Side-chain choices in a minibinder against SdhE

The site on the alphaproteobacterial FAD assembly factor SdhE posed a mixed chemical problem. Greasy methionine, leucine and isoleucine side chains lay among charged residues and exposed backbone, so a binder had to cover nonpolar surface without stranding polar groups away from water.

Target sequence: MDQETRKKLHYRAWHRGTREADMMVGGFFDTYSSNWDADQITWFERLLMEQDVDIMGWAMGTINVPSSFEGDMMNLFKRLDFIKLVDELQNISKD

Starting 90-residue binder: MSAREKLEKILKLINKALKKATPKTPKEVVNFLKMVKGQIETLLKKGEPEEGIKSFLKFLKFQVKERKKEIKEAKKELGEPLKEFVRVAN

A model of the two together, with the target as the first chain:
Amino acid sequence: MDQETRKKLHYRAWHRGTREADMMVGGFFDTYSSNWDADQITWFERLLMEQDVDIMGWAMGTINVPSSFEGDMMNLFKRLDFIKLVDELQNISKD
Amino acid sequence: MSAREKLEKILKLINKALKKATPKTPKEVVNFLKMVKGQIETLLKKGEPEEGIKSFLKFLKFQVKERKKEIKEAKKELGEPLKEFVRVAN
Repeated sequence: MDQETRKKLHYRAWHRGTREADMMVGGFFDTYSSNWDADQITWFERLLMEQDVDIMGWAMGTINVPSSFEGDMMNLFKRLDFIKLVDELQNISKD
Repeated sequence: MSAREKLEKILKLINKALKKATPKTPKEVVNFLKMVKGQIETLLKKGEPEEGIKSFLKFLKFQVKERKKEIKEAKKELGEPLKEFVRVAN
């Protein structure tokens, strides 16, 4: 992925308008996008065009995934394992 | 405890907390609990696999953390069920 495309997708991923959507979409991009091929980039560009309520519902399993989004990328997205990374980076001492 | 059993426990605690809600209870917390209740009921009805439930629980932890101040304000009104919900969700 060239730098111009990466900057554009990074901005779109992190400016969804809520902390939850930013974290889910932006966190996924930051965690997994470094080695995406053209098909994976296209899949993500299509995801960015959808409504945040739908995107989050697909990821959480509360809304059925449309057939056009099914596959390895959606399965990876649904793991939601990138949320843990953000918690580690924003470590807030409660102790 | 399986992820499904944890989800069922959380649902019971949410129901207990919502039963204690009054018009004085912060609406933002009541609405959040209702939203999470609906999500859990959908996952249980679908028979969501353990892996999917574990993913949901990771995100629920984040959602609770983002509302830490609002939840703290609601603890006086919703009492022990809300405190236990936070403990189990973390």

All structures and effects on binding here were a prediction model's presumably reasonable guesses, and none was measured. Each step made one substitution in the baseline, meaning the best design up to that point.

Step 1 changed binder Phe59 to Ile in helix 3, where the ring had rested against target Glu20, Met24, Met60 and Ile83. The substitution severely compromised predicted affinity. No reliable bound arrangement emerged, perhaps because a shorter, branched side chain could not span that patch.

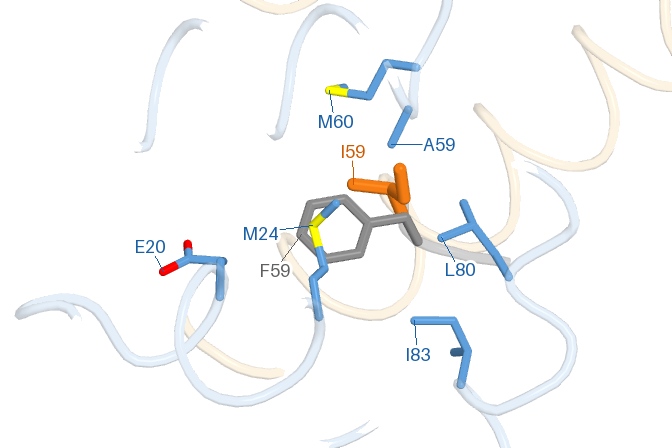
Binder Phe59 (gray) to Ile (orange), with target residues including Glu20, Met24, Met60 and Ile83 in blue. The close-ups each come from a single predicted structure, whose polar contacts are dashed; the text counts only contacts that most of the models share.

Step 2 changed binder Leu43 to Ser in helix 2, where leucine had covered target loop residues Gly61 and Thr62. The short version: much worse predicted binding. The complex became uncertain, and serine was probably too small and polar to replace that cover.

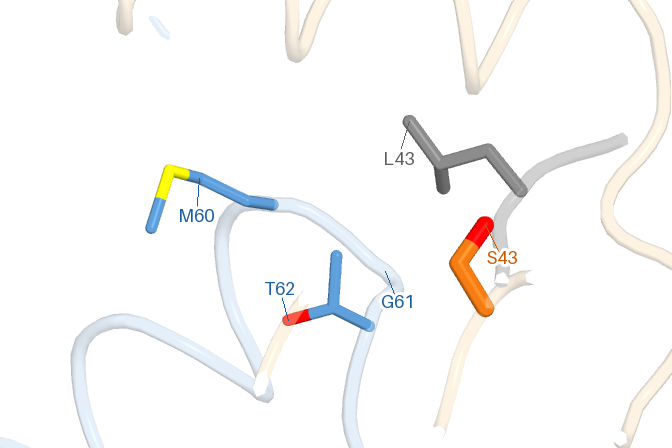
Leu43 to Ser, beside target Met60, Gly61 and Thr62.

Step 3 changed binder Phe62 to Asn in helix 3, replacing a ring that lay against target Arg19, Glu20, Met23 and Ile83. Bearing this substitution, the binder was predicted to bind far less strongly. It could not be placed with confidence, which suggested that a small amide was a poor stand-in for a broad nonpolar face.

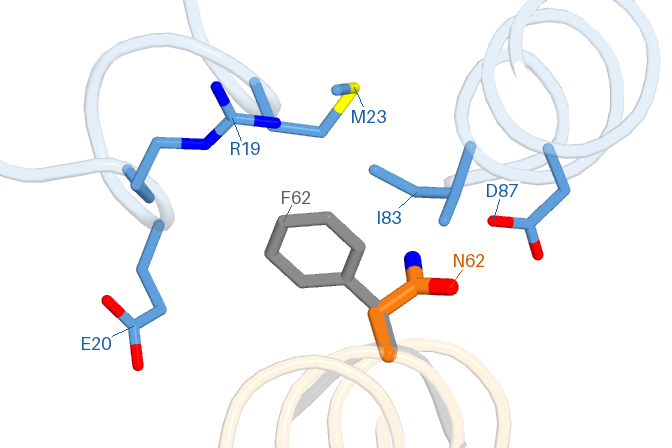
Phe62 to Asn, overlaid on the earlier pose, with target Arg19, Glu20, Met23 and Ile83.

Step 4 changed binder Phe59 to Trp, at the patch around target Met24 and Met60. In the presence of tryptophan, modelled binding appeared greatly diminished. There was no dependable pose to inspect, but the larger ring may have been too bulky.

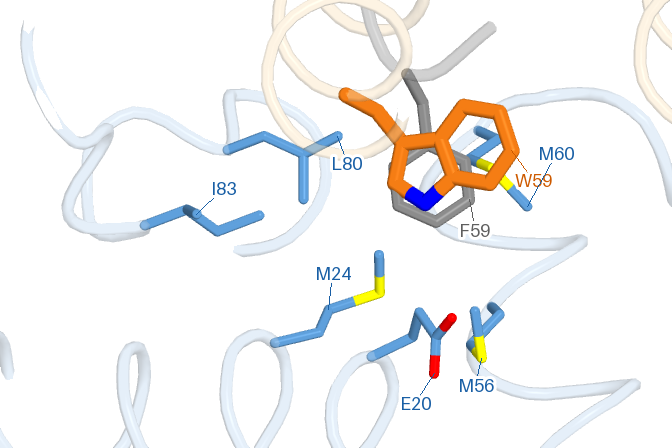
Phe59 to Trp, with target Glu20, Met24, Met56, Met60 and Ile83.

Step 5 changed binder Glu48 to Gln, in a loop that only grazed target Gly61. Predicted binding went up, and Gln48 joined the baseline. Glutamine made the same marginal contact, so the contacts did not explain the gain, though removing a negative charge near the target's backbone may have helped.

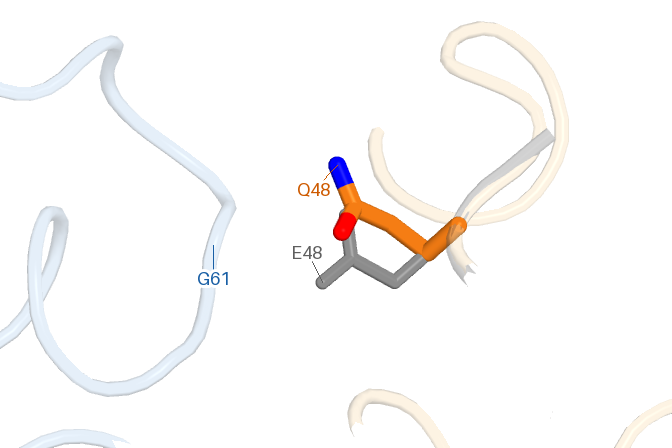
Glu48 to Gln, near target Gly61.

Step 6 changed binder Thr42 to His in helix 2, where threonine had leaned on target Thr62. The substitution sharply reduced computed affinity. The binder's placement became unreliable, possibly because an imidazole ring needed more room than the target loop allowed.

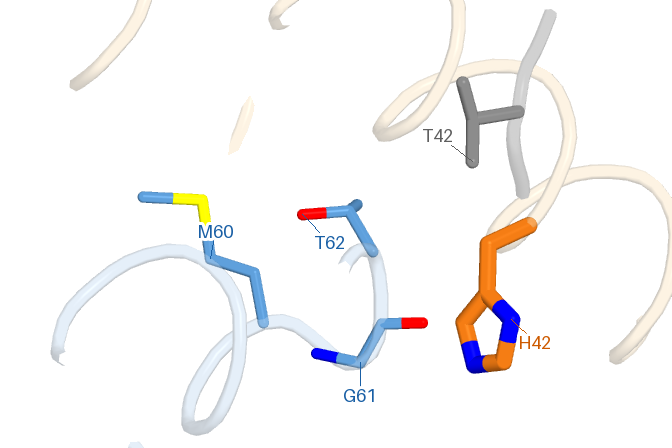
Thr42 to His, with target Met60, Gly61 and Thr62.

Step 7 changed binder Gln39 to Glu, at a helix 2 position touching target Met60 and Thr62. In short, the prediction was much worse binding, with no well-defined complex. Since the two side chains have nearly the same shape, the likely cost was partly burying a charge or losing the amide's ability to donate hydrogen bonds.

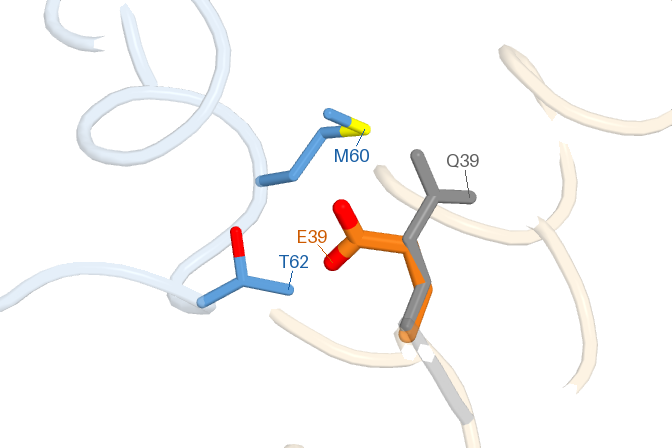
Gln39 to Glu, overlaid on the earlier pose, with target Met60 and Thr62.

Step 8 repeated binder Phe59 to Trp, now with Gln48 present, replacing the ring that met target Glu20, Met24, Met60 and Ile83. With this substitution, the binder was expected to bind far more weakly than the baseline. Again no convincing pose emerged. Together with the isoleucine result, this suggested that shape mattered here beyond hydrophobicity alone.

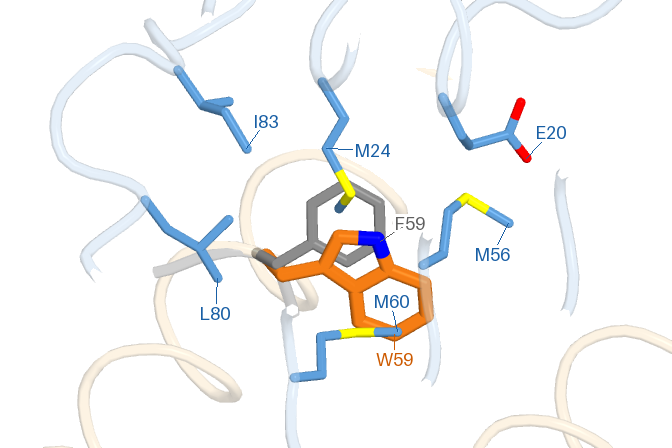
Phe59 to Trp, among target Glu20, Met24, Met60, Leu80 and Ile83.

Step 9 changed binder Phe62 to Tyr, adding a hydroxyl to the ring beside target Met23 and Ile83. With tyrosine present, computed binding appeared much weaker. The bound geometry was uncertain, but the hydroxyl may have been costly to pull out of water.

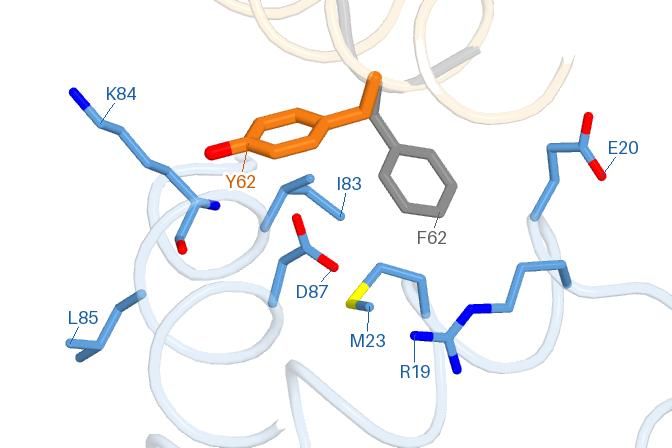
Phe62 to Tyr, overlaid on the earlier pose, with target Arg19, Glu20, Met23 and Ile83.

Step 10 changed binder Phe62 to Val, removing the ring from target Arg19, Glu20, Met23 and Ile83. Predicted binding went down steeply. Of those partners, valine reached only Met23. Binder Phe59 picked up target Met56, but this apparently could not repay the lost packing.

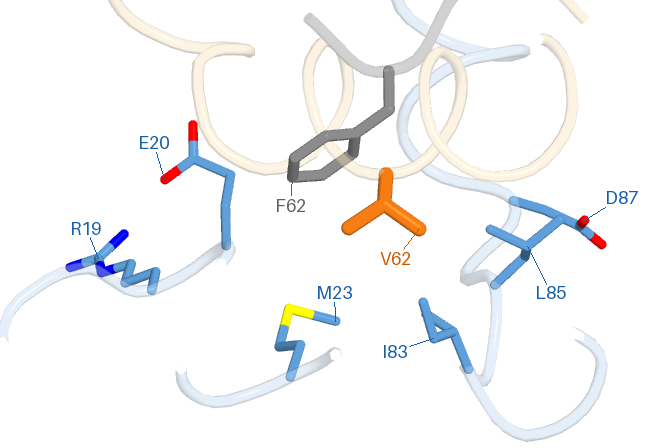
Phe62 to Val, with target Arg19, Glu20, Met23 and Ile83.

Step 11 changed binder Gln63 to Lys in helix 3, where glutamine had just brushed target Glu20. The substitution badly compromised predicted affinity. Lysine lay against Glu20 without forming a salt bridge, and the contacts gave no clear reason for so large a loss.

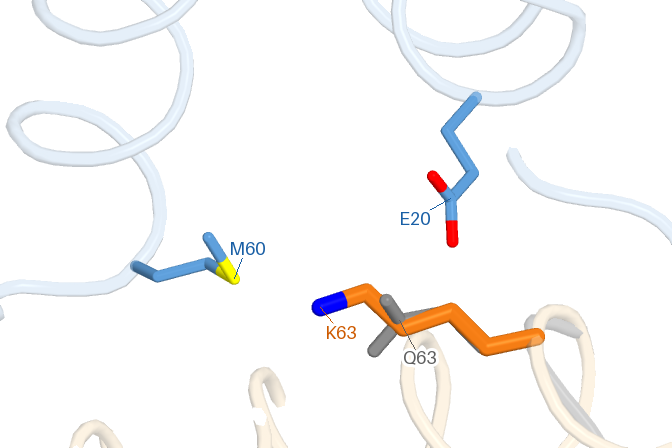
Gln63 to Lys, with target Glu20 and Met60.

Step 12 changed binder Lys65 to Val in helix 3, where lysine had formed a salt bridge with target Asp87. The short version: much better predicted binding, so Val65 was carried forward with Gln48. Valine sat against target Val86. Exposed salt bridges often contribute little because water competes for both charges, and a compact nonpolar contact may have been worth more.

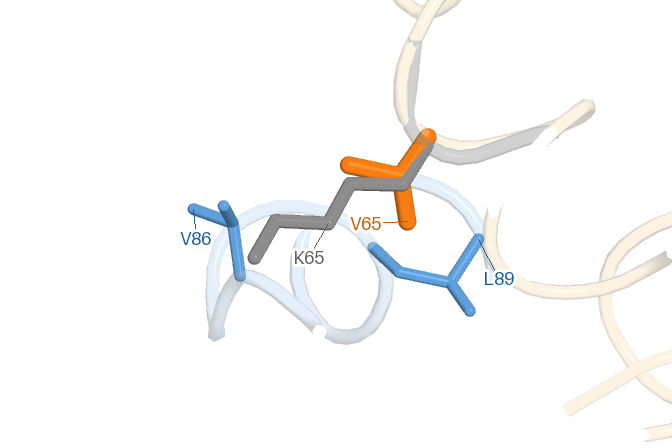
Lys65 to Val, with the old binder overlaid on the new pose, near target Val86 and Leu89.

Step 13 repeated binder Phe62 to Tyr on this new baseline, at the ring contacting target Arg19, Glu20, Met23 and Ile83. Bearing tyrosine, the binder was modelled as binding far less strongly. Tyr62 hydrogen-bonded to the backbone of Arg19 and still met the other residues, while binder Lys72 formed a salt bridge with target Asp95 and binder Lys75 touched it too. These contacts did not explain the loss, though burying the hydroxyl may have cost more than its hydrogen bond returned.

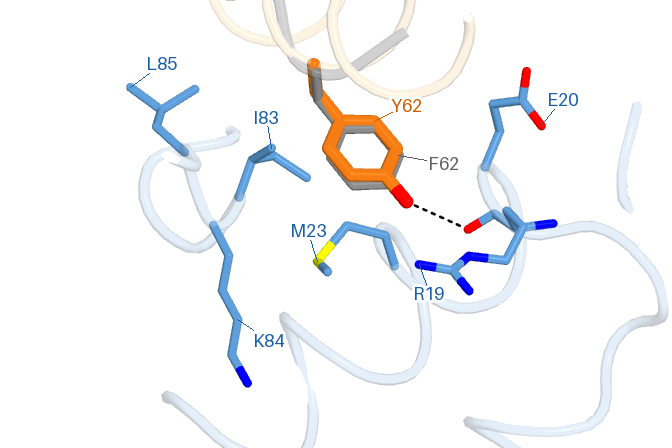
Phe62 to Tyr, with target Arg19, Glu20, Met23, Ile83 and Leu85.

Step 14 changed binder Thr42 to Tyr, at the contact with target Thr62. In its presence, predicted binding appeared greatly diminished. As with histidine, no trustworthy complex resulted, consistent with limited room for a ring beside this loop.

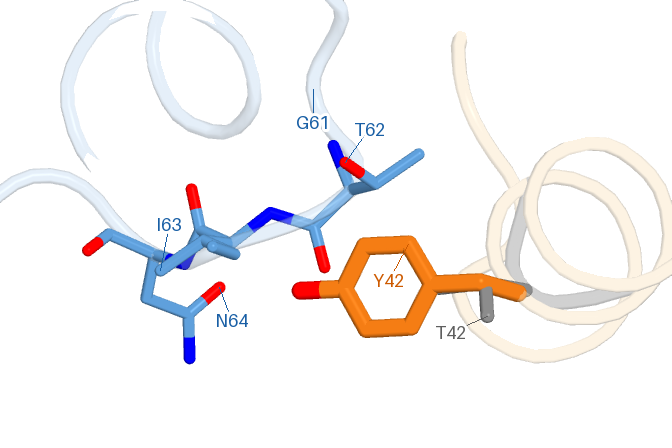
Thr42 to Tyr, overlaid on the earlier pose, with target Gly61, Thr62, Ile63 and Asn64.

Step 15 changed binder Gly52 to Gln, at a helix 3 position with no lasting target contact. Computed binding went up, and Gln52 entered the baseline. It hydrogen-bonded to target Lys78 and the backbone of Ala59 and Met60, and nestled against Met60 and Gly61.

Nearby, binder Gln48 took over from binder Lys46 in bonding to the backbone of target Gly61. Binder Ser55 gained packing against target Arg79 and binder Lys58 bonded to that residue's backbone, while binder Glu66 lost its packing against target Arg19. Glutamine plausibly filled a gap lined with polar groups, and replacing glycine may also have steadied the helix.

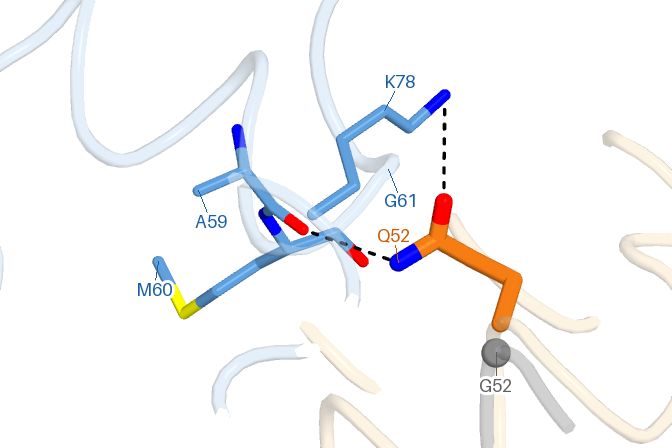
Gly52 to Gln, with target Ala59, Met60, Gly61 and Lys78.

Step 16 changed binder Phe56 to Tyr in helix 3, where the ring had touched target Met60. The substitution essentially spared predicted affinity, and the baseline kept phenylalanine. Tyrosine held the same contact, so its hydroxyl was presumably easier to accommodate here than at position 62.

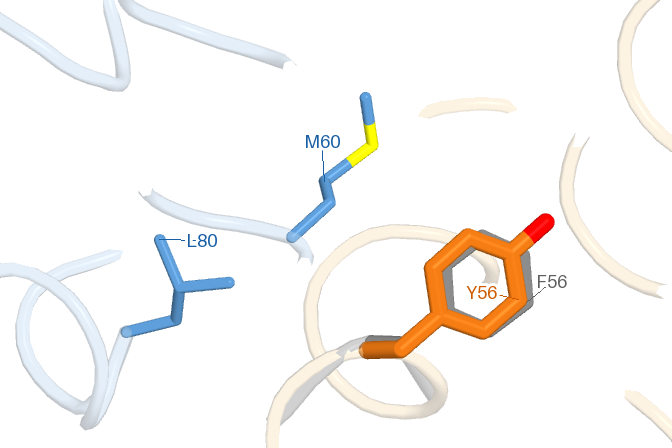
Phe56 to Tyr, with target Met60 and Leu80.

Step 17 changed binder Ser55 to Gly in helix 3. Serine had hydrogen-bonded to the backbone of target Lys78 and Arg79 and rested against Arg79 and Leu80. In brief, predicted binding was about the same, and serine stayed. Glycine only skimmed those residues, binder Lys58 lost its bond to target Arg79, and binder Gln63 lost its packing against target Glu20. The contacts did not explain this tolerance, although such polar bonds may have offered little advantage over bonds to water.

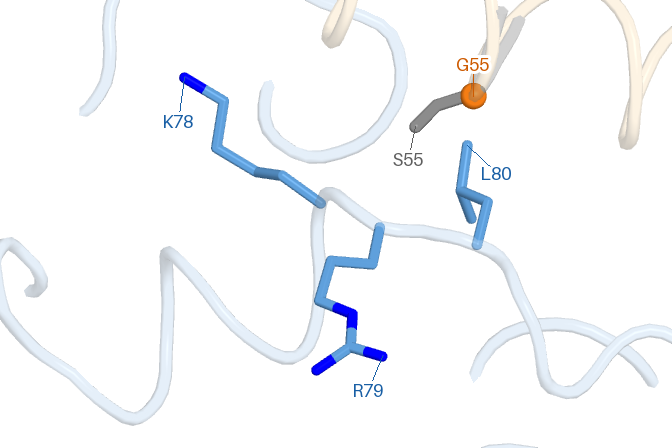
Ser55 to Gly, with target Lys78, Arg79 and Leu80.

The top-ranked variant combined Glu48 to Gln, Lys65 to Val and Gly52 to Gln. Its predicted binding was far better than that of the starting design, and its interface was modelled with confidence.

Final sequence: MSAREKLEKILKLINKALKKATPKTPKEVVNFLKMVKGQIETLLKKGQPEEQIKSFLKFLKFQVVERKKEIKEAKKELGEPLKEFVRVAN

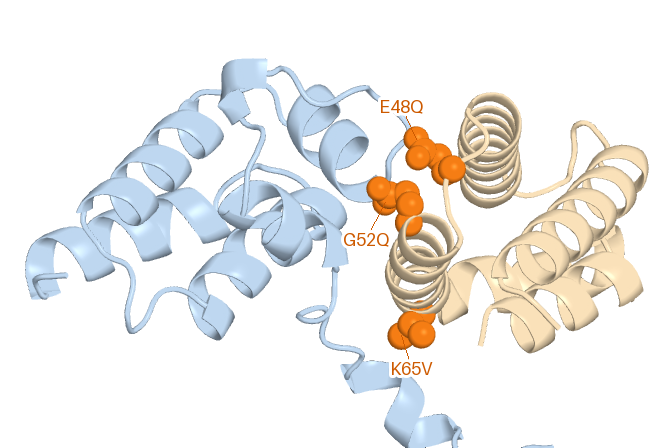
The whole final complex, with the target pale blue, the binder pale orange and the substituted Gln48, Gln52 and Val65 side chains as orange spheres.

For this target, the predictions favored an interface built on binder Phe59 and Phe62, covering target Met23, Met24, Met60 and Ile83. Every replacement tried at either position, whether smaller, larger or more polar, fared far worse. Against the target's Met60 to Thr62 stretch, they favored neutral Gln39, compact Thr42 and nonpolar Leu43 on the binder, with the amides of Gln48 and Gln52 bonding to target backbone. Binder Glu66 and Arg67 formed salt bridges with target Arg19 and Glu20, respectively, though their worth was untested.

Elsewhere on the binder, the predictions preferred valine to lysine at 65, even though its contact with target Val86 was not a feature of the final interface, and they tolerated glycine at 55 and tyrosine at 56. Besides disturbing the central phenylalanines, the choices they argued against were a negative charge at 39 or 48, a ring at 42, a small polar side chain at 43 and lysine at 63.